Interviewer: The target is a DUF1876 domain-containing protein from Antrihabitans stalactiti: MKITSVEILLDKNGNDTRAVARLRPDGAPATIGTGLANLSRTDADSPENIEKLATARALVDLAEQLFETVDSANALPTGWSY

The starting binder is an antibody Fv: VH: EVQLVESGGGLIQPGGSLRLSCAASGLTLSRRAMSWVRQAPGKGLEWVSVIYSSGETFYADSVKGRFTISRDNSKNTLYLQMNSLRAEDTAVYYCARLFTERSSWGQGTLVTVSS VL: DIQMTQSPSSLSASVGDRVTITCQASQDPFILFNWYQQKPGKAPKLLIYDAKSLQTGVPSRFSGSGSGTDFTFTISSLQPEDIATYYCQQPSQFQYTFGQGTRLEIK

The predicted pose of the binder on its target:
Amino acid sequence: MKITSVEILLDKNGNDTRAVARLRPDGAPATIGTGLANLSRTDADSPENIEKLATARALVDLAEQLFETVDSANALPTGWSY
Amino acid sequence: EVQLVESGGGLIQPGGSLRLSCAASGLTLSRRAMSWVRQAPGKGLEWVSVIYSSGETFYADSVKGRFTISRDNSKNTLYLQMNSLRAEDTAVYYCARLFTERSSWGQGTLVTVSS
Amino acid sequence: DIQMTQSPSSLSASVGDRVTITCQASQDPFILFNWYQQKPGKAPKLLIYDAKSLQTGVPSRFSGSGSGTDFTFTISSLQPEDIATYYCQQPSQFQYTFGQGTRLEIK
């Protein structure tokens, strides 16, 4: 069994929250996704929801970066129809 | 394979306006933070603007109030509207995905602001 | 605002030399410190991201290190094809600040 983890780094500036999702497997380069959410827009109406939304967007970005590294017919995200 | 292709550069007089376009293929712009970066002839790189997947935008102080970054998700195209152009805005303008191990840059488009 | 101080602004070295370039931020950028190579007439190329991770296809003679406000980029044995300008870069306050660049030449 191998455990791989993703770090979520949250950064705030005013009403903006940025999440950075960093996947760093042992001995391999990190894969990075970013997401932003804004409290003063209609993204969400609470600080907790803003952090969740920024995190979700970072994880989506991270997932798409991982699909770009896969050399197969499934280069686009599975279940994410374009 | 990600491709970013800038267009819309040219010669313009001070005070004029231009809109740069960046057509993307191989990535979905609405799910990325995307930037414009410029480089004056013989000078270093200067970050200009970013638009996040949320639609939120940020600008360098040197262009704030004059430049607007935007995107059209249906065309997968990034834009930079440049107003009140000055001679110091003369540069090659790059469309770029920064801040990732799969950083991507276009070839650049030249904007020349002179009388 | 975070300011980047990249040193030196230009450097001349011989093939086979160890080359070191430094960047110092005015405050801790806390994550995602990158190094780019730019050859004349071309777009910049990411070499190192997240301080020390090599981009795919980048030769192992390139390395990065550092944390906090002090970051170092090293070429362990300079090759003729390494003639370029090198830039450090970091996110700060949701912006993407570059150092002023280091022009590297072969003696």

Where do they meet?

Designer: Every structure and binding effect here is computed, not measured. Numbering runs sequentially along each chain, and binder residues are marked VH or VL. VH R31, R32, R97 and R102 face an acidic helix bearing target D61, E64 and E68. CDR-H2 and CDR-L3 cover the strands around target L36, while VL Y49 and D50 lie near target A30 and R22.

Interviewer: With that as the reference, what does VH L27->F + VH S54->Q do?

Designer: VH L27 only grazes target E68, and VH S54 grazes target L36, D43 and R57. Predicted affinity is about the same, so the reference stays. VH F27 remains peripheral and VH Q54 rests against target R57, but the salt bridges to target E64 disappear, perhaps cancelling any gain.

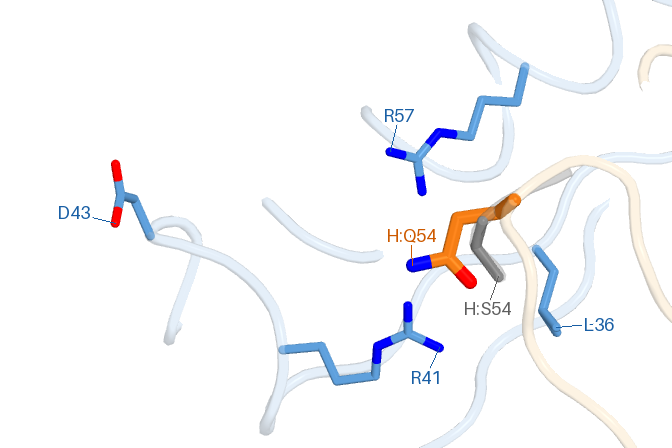
VH S54->Q near target L36 and R57, with the old side chain gray, the new one orange and target residues blue. In every panel, a dashed line is a polar contact in that particular model; only those that persist from model to model count as bonds in the text.

Interviewer: What about VH R31->W + VH E56->F + VH F99->G + VL L32->E?

Designer: VH R31 and E56 form salt bridges with target E64 and R41, while VH F99 touches target T34 and VL L32 touches target I32. The mutant underperforms in silico and is dropped. It cannot be placed reliably on the target; removing charge pairs and hydrophobic contacts together is a plausible cause.

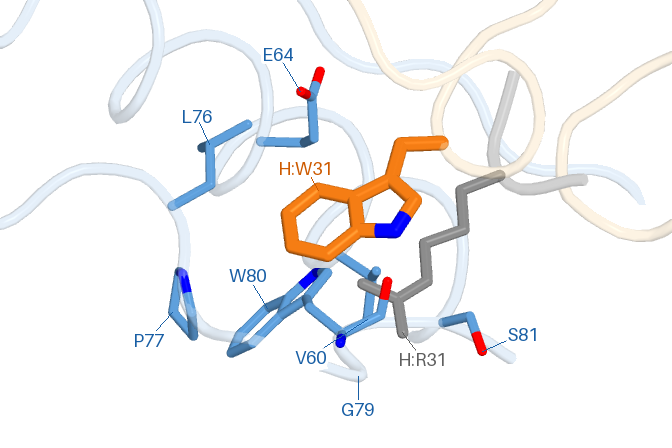
VH R31->W near target E64 and W80.

Interviewer: And VH S54->Y + VL S53->N + VL Q93->M + VL F94->R?

Designer: Both serines make only glancing contacts, as does VL Q93, whereas VL F94 spreads across a patch including target D11, D16, R18 and L36. This set is predicted to improve binding and becomes the reference. In a shifted pose, VH Y54 hydrogen-bonds to the target L36 backbone and leans on target R57. VL N53 meets target P29, VL M93 covers target R18 and L36, and VL R94 pairs with target D16. Any of these might contribute.

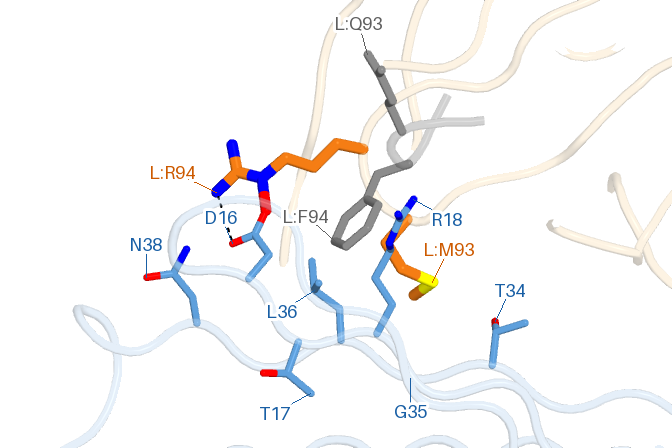
VL F94->R + VL Q93->M near target D16, R18 and L36.

Interviewer: How does VH T100->V + VH R102->N + VL L32->F + VL D50->Y fare?

Designer: VH T100 hydrogen-bonds to target Q65, VH R102 pairs with target E68, VL L32 touches target V20 and I32, and VL D50 pairs with target R22. Predicted affinity is lower, so the reference holds. The new rings find contacts on the target strands, but the hydrogen bond and both salt bridges vanish, which probably costs more than the rings supply.

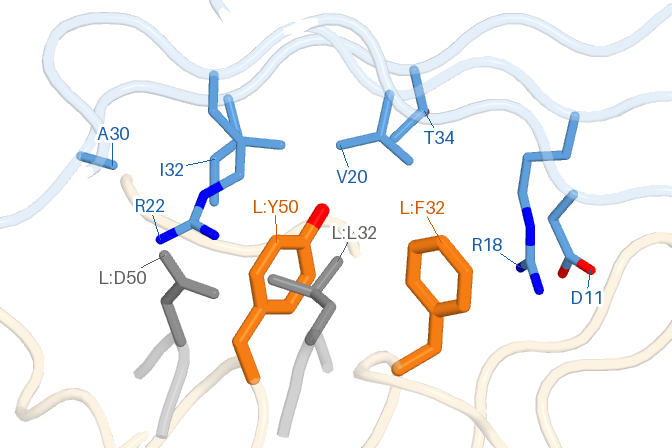
VL L32->F + VL D50->Y near target R18, V20, R22 and I32.

Interviewer: What does VH Y54->L do alone?

Designer: The tyrosine touches target R57 and bonds to the target L36 backbone. The mutant is expected to be a weaker binder, so tyrosine stays. Leucine still reaches target R57 but has no hydroxyl, suggesting that the hydrogen bond, or the ring presenting it, matters.

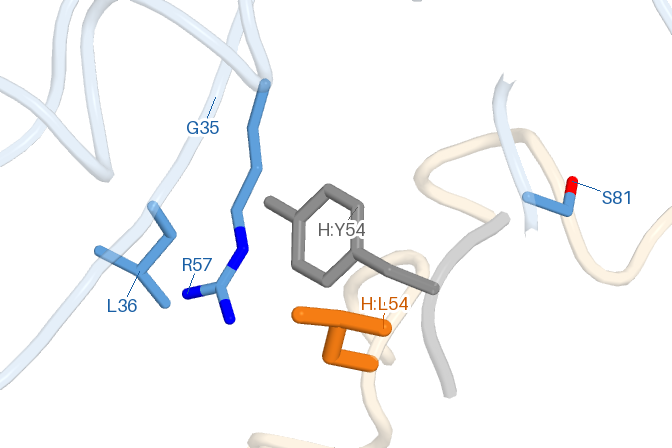
VH Y54->L near target L36 and R57.

Interviewer: And VH S30->V?

Designer: The serine just brushes target W80. The mutation is computed to be roughly neutral and is not kept. Valine finds no lasting partner, so this position seems to contribute little.

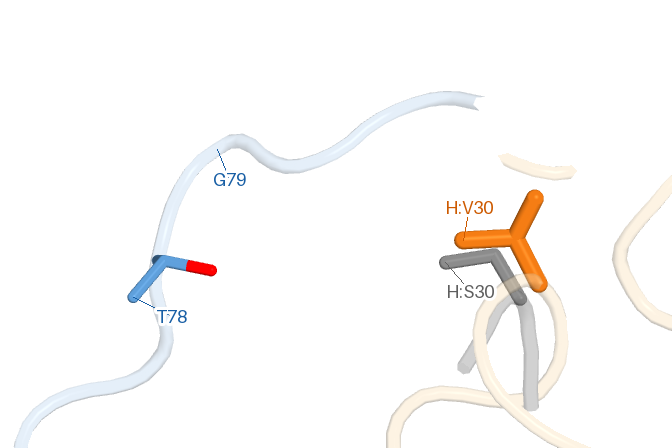
VH S30->V near target T78 and G79.

Interviewer: What happens with VH R97->Y + VH R102->Y?

Designer: Both arginines form salt bridges with target E68. Replacing them is predicted to impair binding severely, and they stay. No dependable pose emerges. Neutral tyrosines cannot balance a carboxylate, so the likely cause is the loss of a charged anchor on the helix.

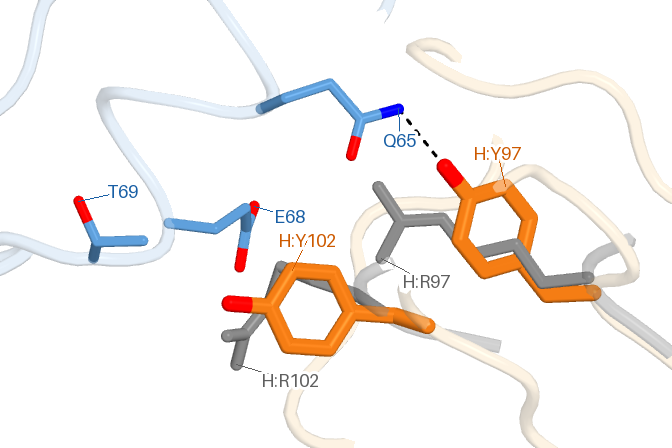
VH R97->Y + VH R102->Y near target Q65, E68 and T69.

Interviewer: What about VL D50->F?

Designer: The aspartate pairs with target R22 and touches target I32. Predicted affinity hardly moves, and the reference is unchanged. Phenylalanine keeps the contact with target I32 without the salt bridge, so that bridge appears replaceable, perhaps offset by hydrophobic contact.

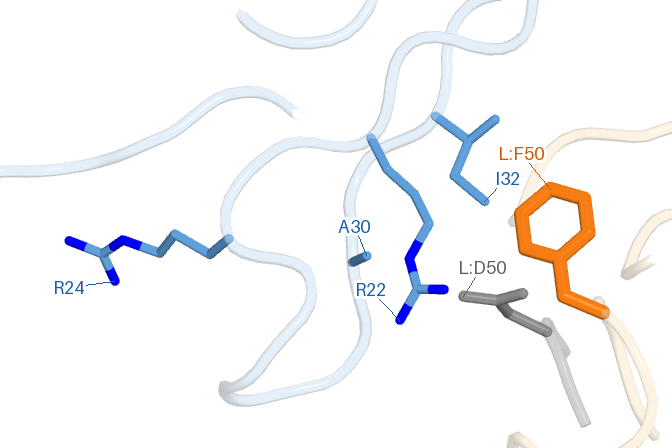
VL D50->F near target R22, R24 and I32.

Interviewer: And VL R94->L?

Designer: The arginine forms a salt bridge with target D16. The mutant performs about like the reference in silico and is not adopted. Leucine merely skims target L36, which suggests that this salt bridge is not the main source of the earlier four-mutation gain.

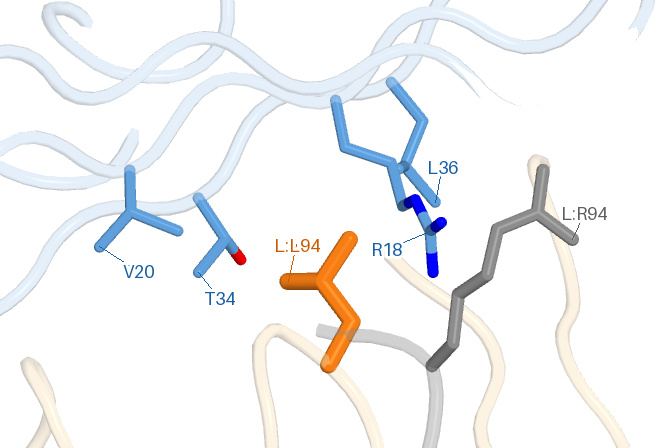
VL R94->L near target R18 and L36, with the old binder laid onto the new pose.

Interviewer: How about VH R31->D + VH E101->R?

Designer: VH R31 pairs with target E64, and VH E101 lies against target T31. The double charge reversal is computed to be highly unfavorable and is discarded. Its placement is too uncertain to read contacts. Aspartate may be repelled by the acidic helix, though the new arginine could also be responsible.

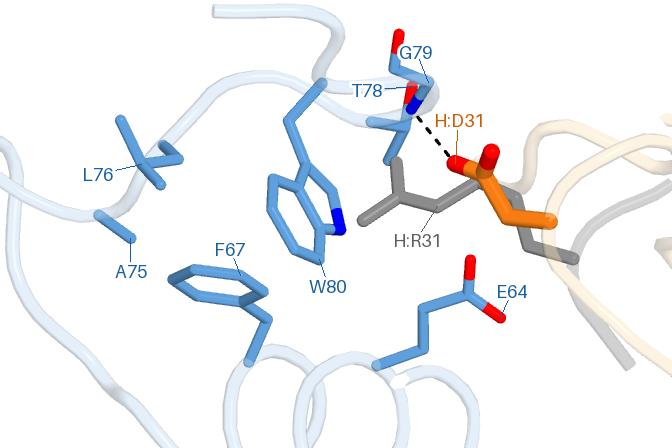
VH R31->D near target E64 and W80.

Interviewer: What does VH R31->K + VL M93->S give?

Designer: VH R31 has that bridge to target E64, and VL M93 covers target R18 and L36. Predicted affinity is similar, so the reference stands. Lysine preserves the bridge, while serine hydrogen-bonds to target D16 and makes a backbone hydrogen bond with target R18. Polar contacts apparently can substitute for the methionine's bulk.

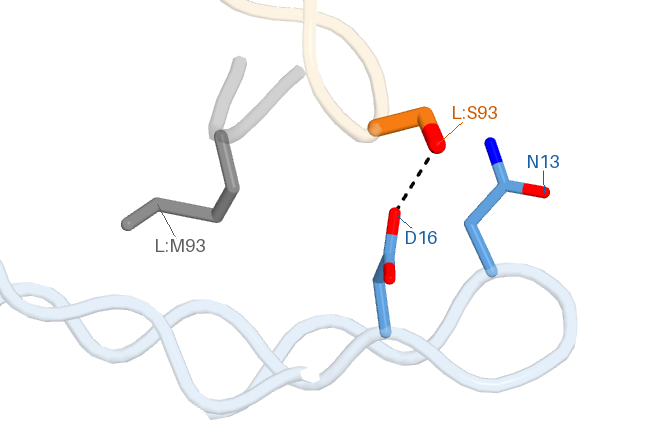
VL M93->S near target N13 and D16, with the old binder laid onto the new pose.

Interviewer: And VL P91->D?

Designer: This CDR-L3 proline has no stable contact with the target. The mutant is expected to be a much stronger binder and becomes the reference. Aspartate has no stable partner either, so its own contacts do not explain the result. Elsewhere, VH F99 reaches target I32, VH E101 hydrogen-bonds to target T31, and VL N53 bonds to the target A30 backbone. Removing proline may let the loop settle differently, or the negative charge may suit the target's strand arginines.

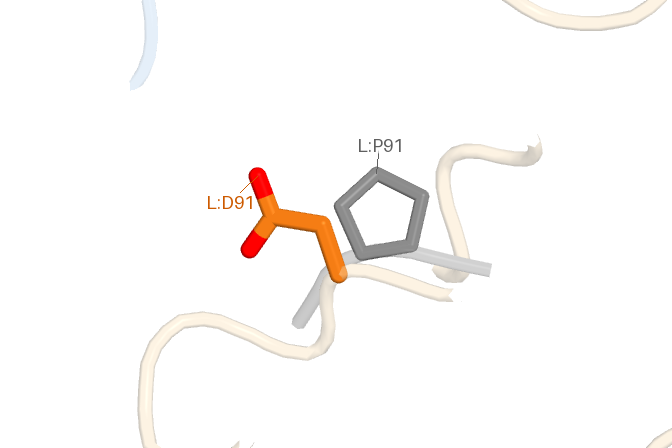
VL P91->D, with no target residue close enough to be drawn.

Interviewer: What about VH R97->Y + VL M93->W?

Designer: VH R97 pairs with target E68, and VL M93 lies across target R18, T34 and L36. Predicted affinity is far lower, and neither mutation is kept. The pose is unresolved. Both mutants containing VH R97->Y fare very poorly, which implicates that arginine, although the bulky tryptophan may also interfere.

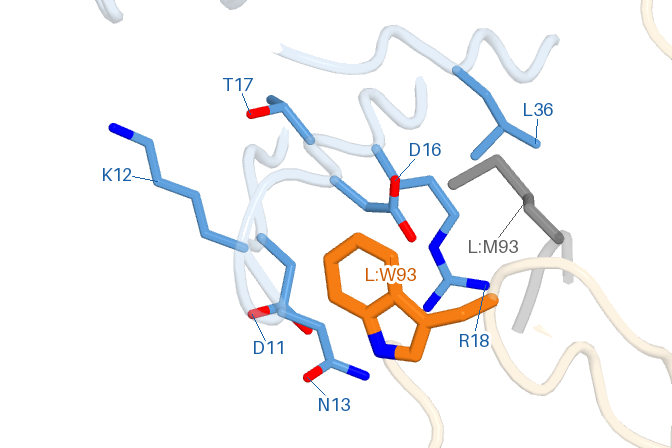
VL M93->W near target D16, R18 and L36.

Interviewer: How does VL P29->M + VL Y49->L come out?

Designer: VL P29 has no lasting target contact, while framework residue VL Y49 hydrogen-bonds to the target A30 backbone. The pair greatly underperforms in silico and is set aside. Methionine only brushes target R18, and leucine touches target I32 without making the hydrogen bond. VH Y54 also loses its backbone bond and VH R32 its bridge to target E64, so the disturbance seems to spread across the interface.

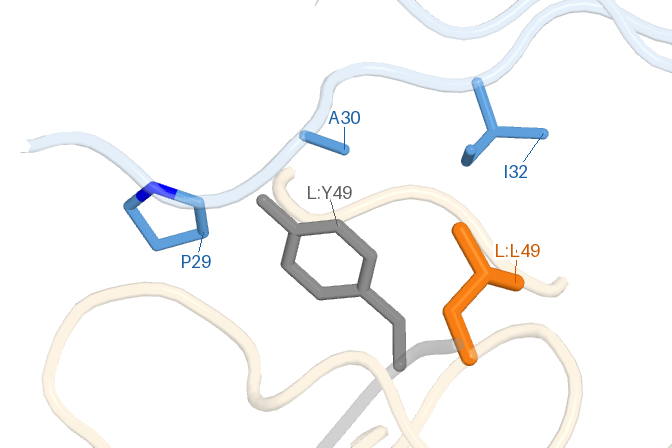
VL Y49->L near target P29, A30 and I32.

Interviewer: And VH F99->S + VH E101->V?

Designer: In CDR-H3, VH F99 touches target I32 and VH E101 hydrogen-bonds to target T31. The change is computed to be favorable, making this the reference. Serine only grazes target Q65, but valine nestles against target T31 and Q65, with a backbone hydrogen bond to the latter. Smaller side chains may seat the loop better between strand and helix, though neither mutation is isolated.

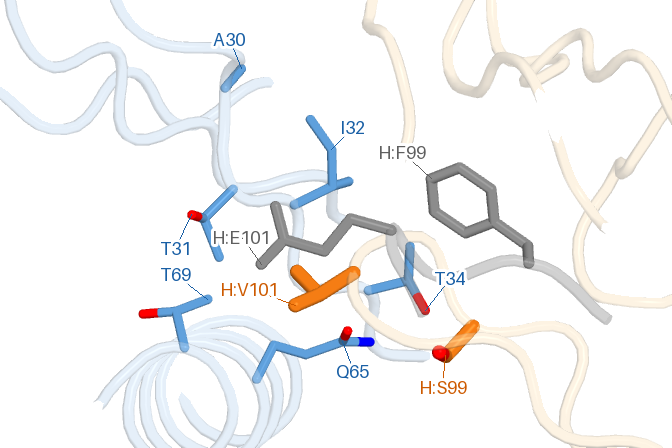
VH F99->S + VH E101->V near target T31, I32 and Q65.

Interviewer: Which design is best overall?

Designer: The current reference: VH: EVQLVESGGGLIQPGGSLRLSCAASGLTLSRRAMSWVRQAPGKGLEWVSVIYSYGETFYADSVKGRFTISRDNSKNTLYLQMNSLRAEDTAVYYCARLSTVRSSWGQGTLVTVSS VL: DIQMTQSPSSLSASVGDRVTITCQASQDPFILFNWYQQKPGKAPKLLIYDAKNLQTGVPSRFSGSGSGTDFTFTISSLQPEDIATYYCQQDSMRQYTFGQGTRLEIK

It carries VH S54->Y + VH F99->S + VH E101->V + VL S53->N + VL P91->D + VL Q93->M + VL F94->R. Its predicted affinity is far higher than the starting design's, with moderate confidence in the modelled interface.

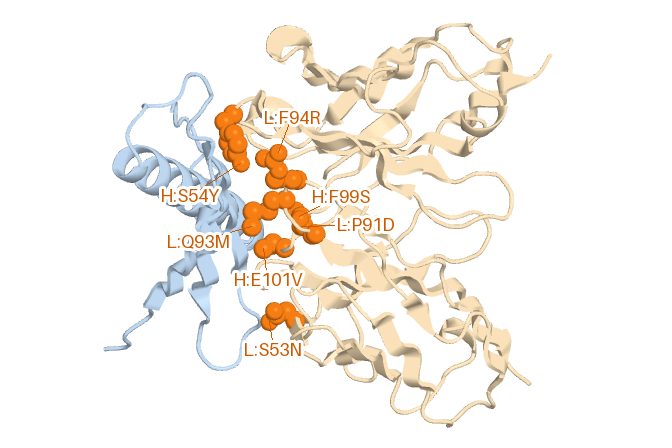
The whole final complex, target pale blue and binder pale orange, with side chains that differ from the start as orange spheres.

Interviewer: So what does this target want from a binder?

Designer: The predictions favor positive charge facing target E64 and E68, supplied by VH R32 and R97, with arginine or lysine at VH 31. They also favor tyrosines that hydrogen-bond to the target backbone: VH Y54 at target L36 and, less directly supported, VL Y49 at target A30. Aspartate at VL 91 gives the clearest single gain, for uncertain reasons, and compact VH S99 and V101 are favored together. VL F30 and M93 cover the strands around target R18, while VH 30, VL 50 and VL 94 tolerate the single substitutions tried.

The predictions argue against leucine at VH 54. From combined mutations, they also caution against losing VL Y49, putting tryptophan at VL 93, or replacing the helix-facing arginines with aromatic or acidic side chains.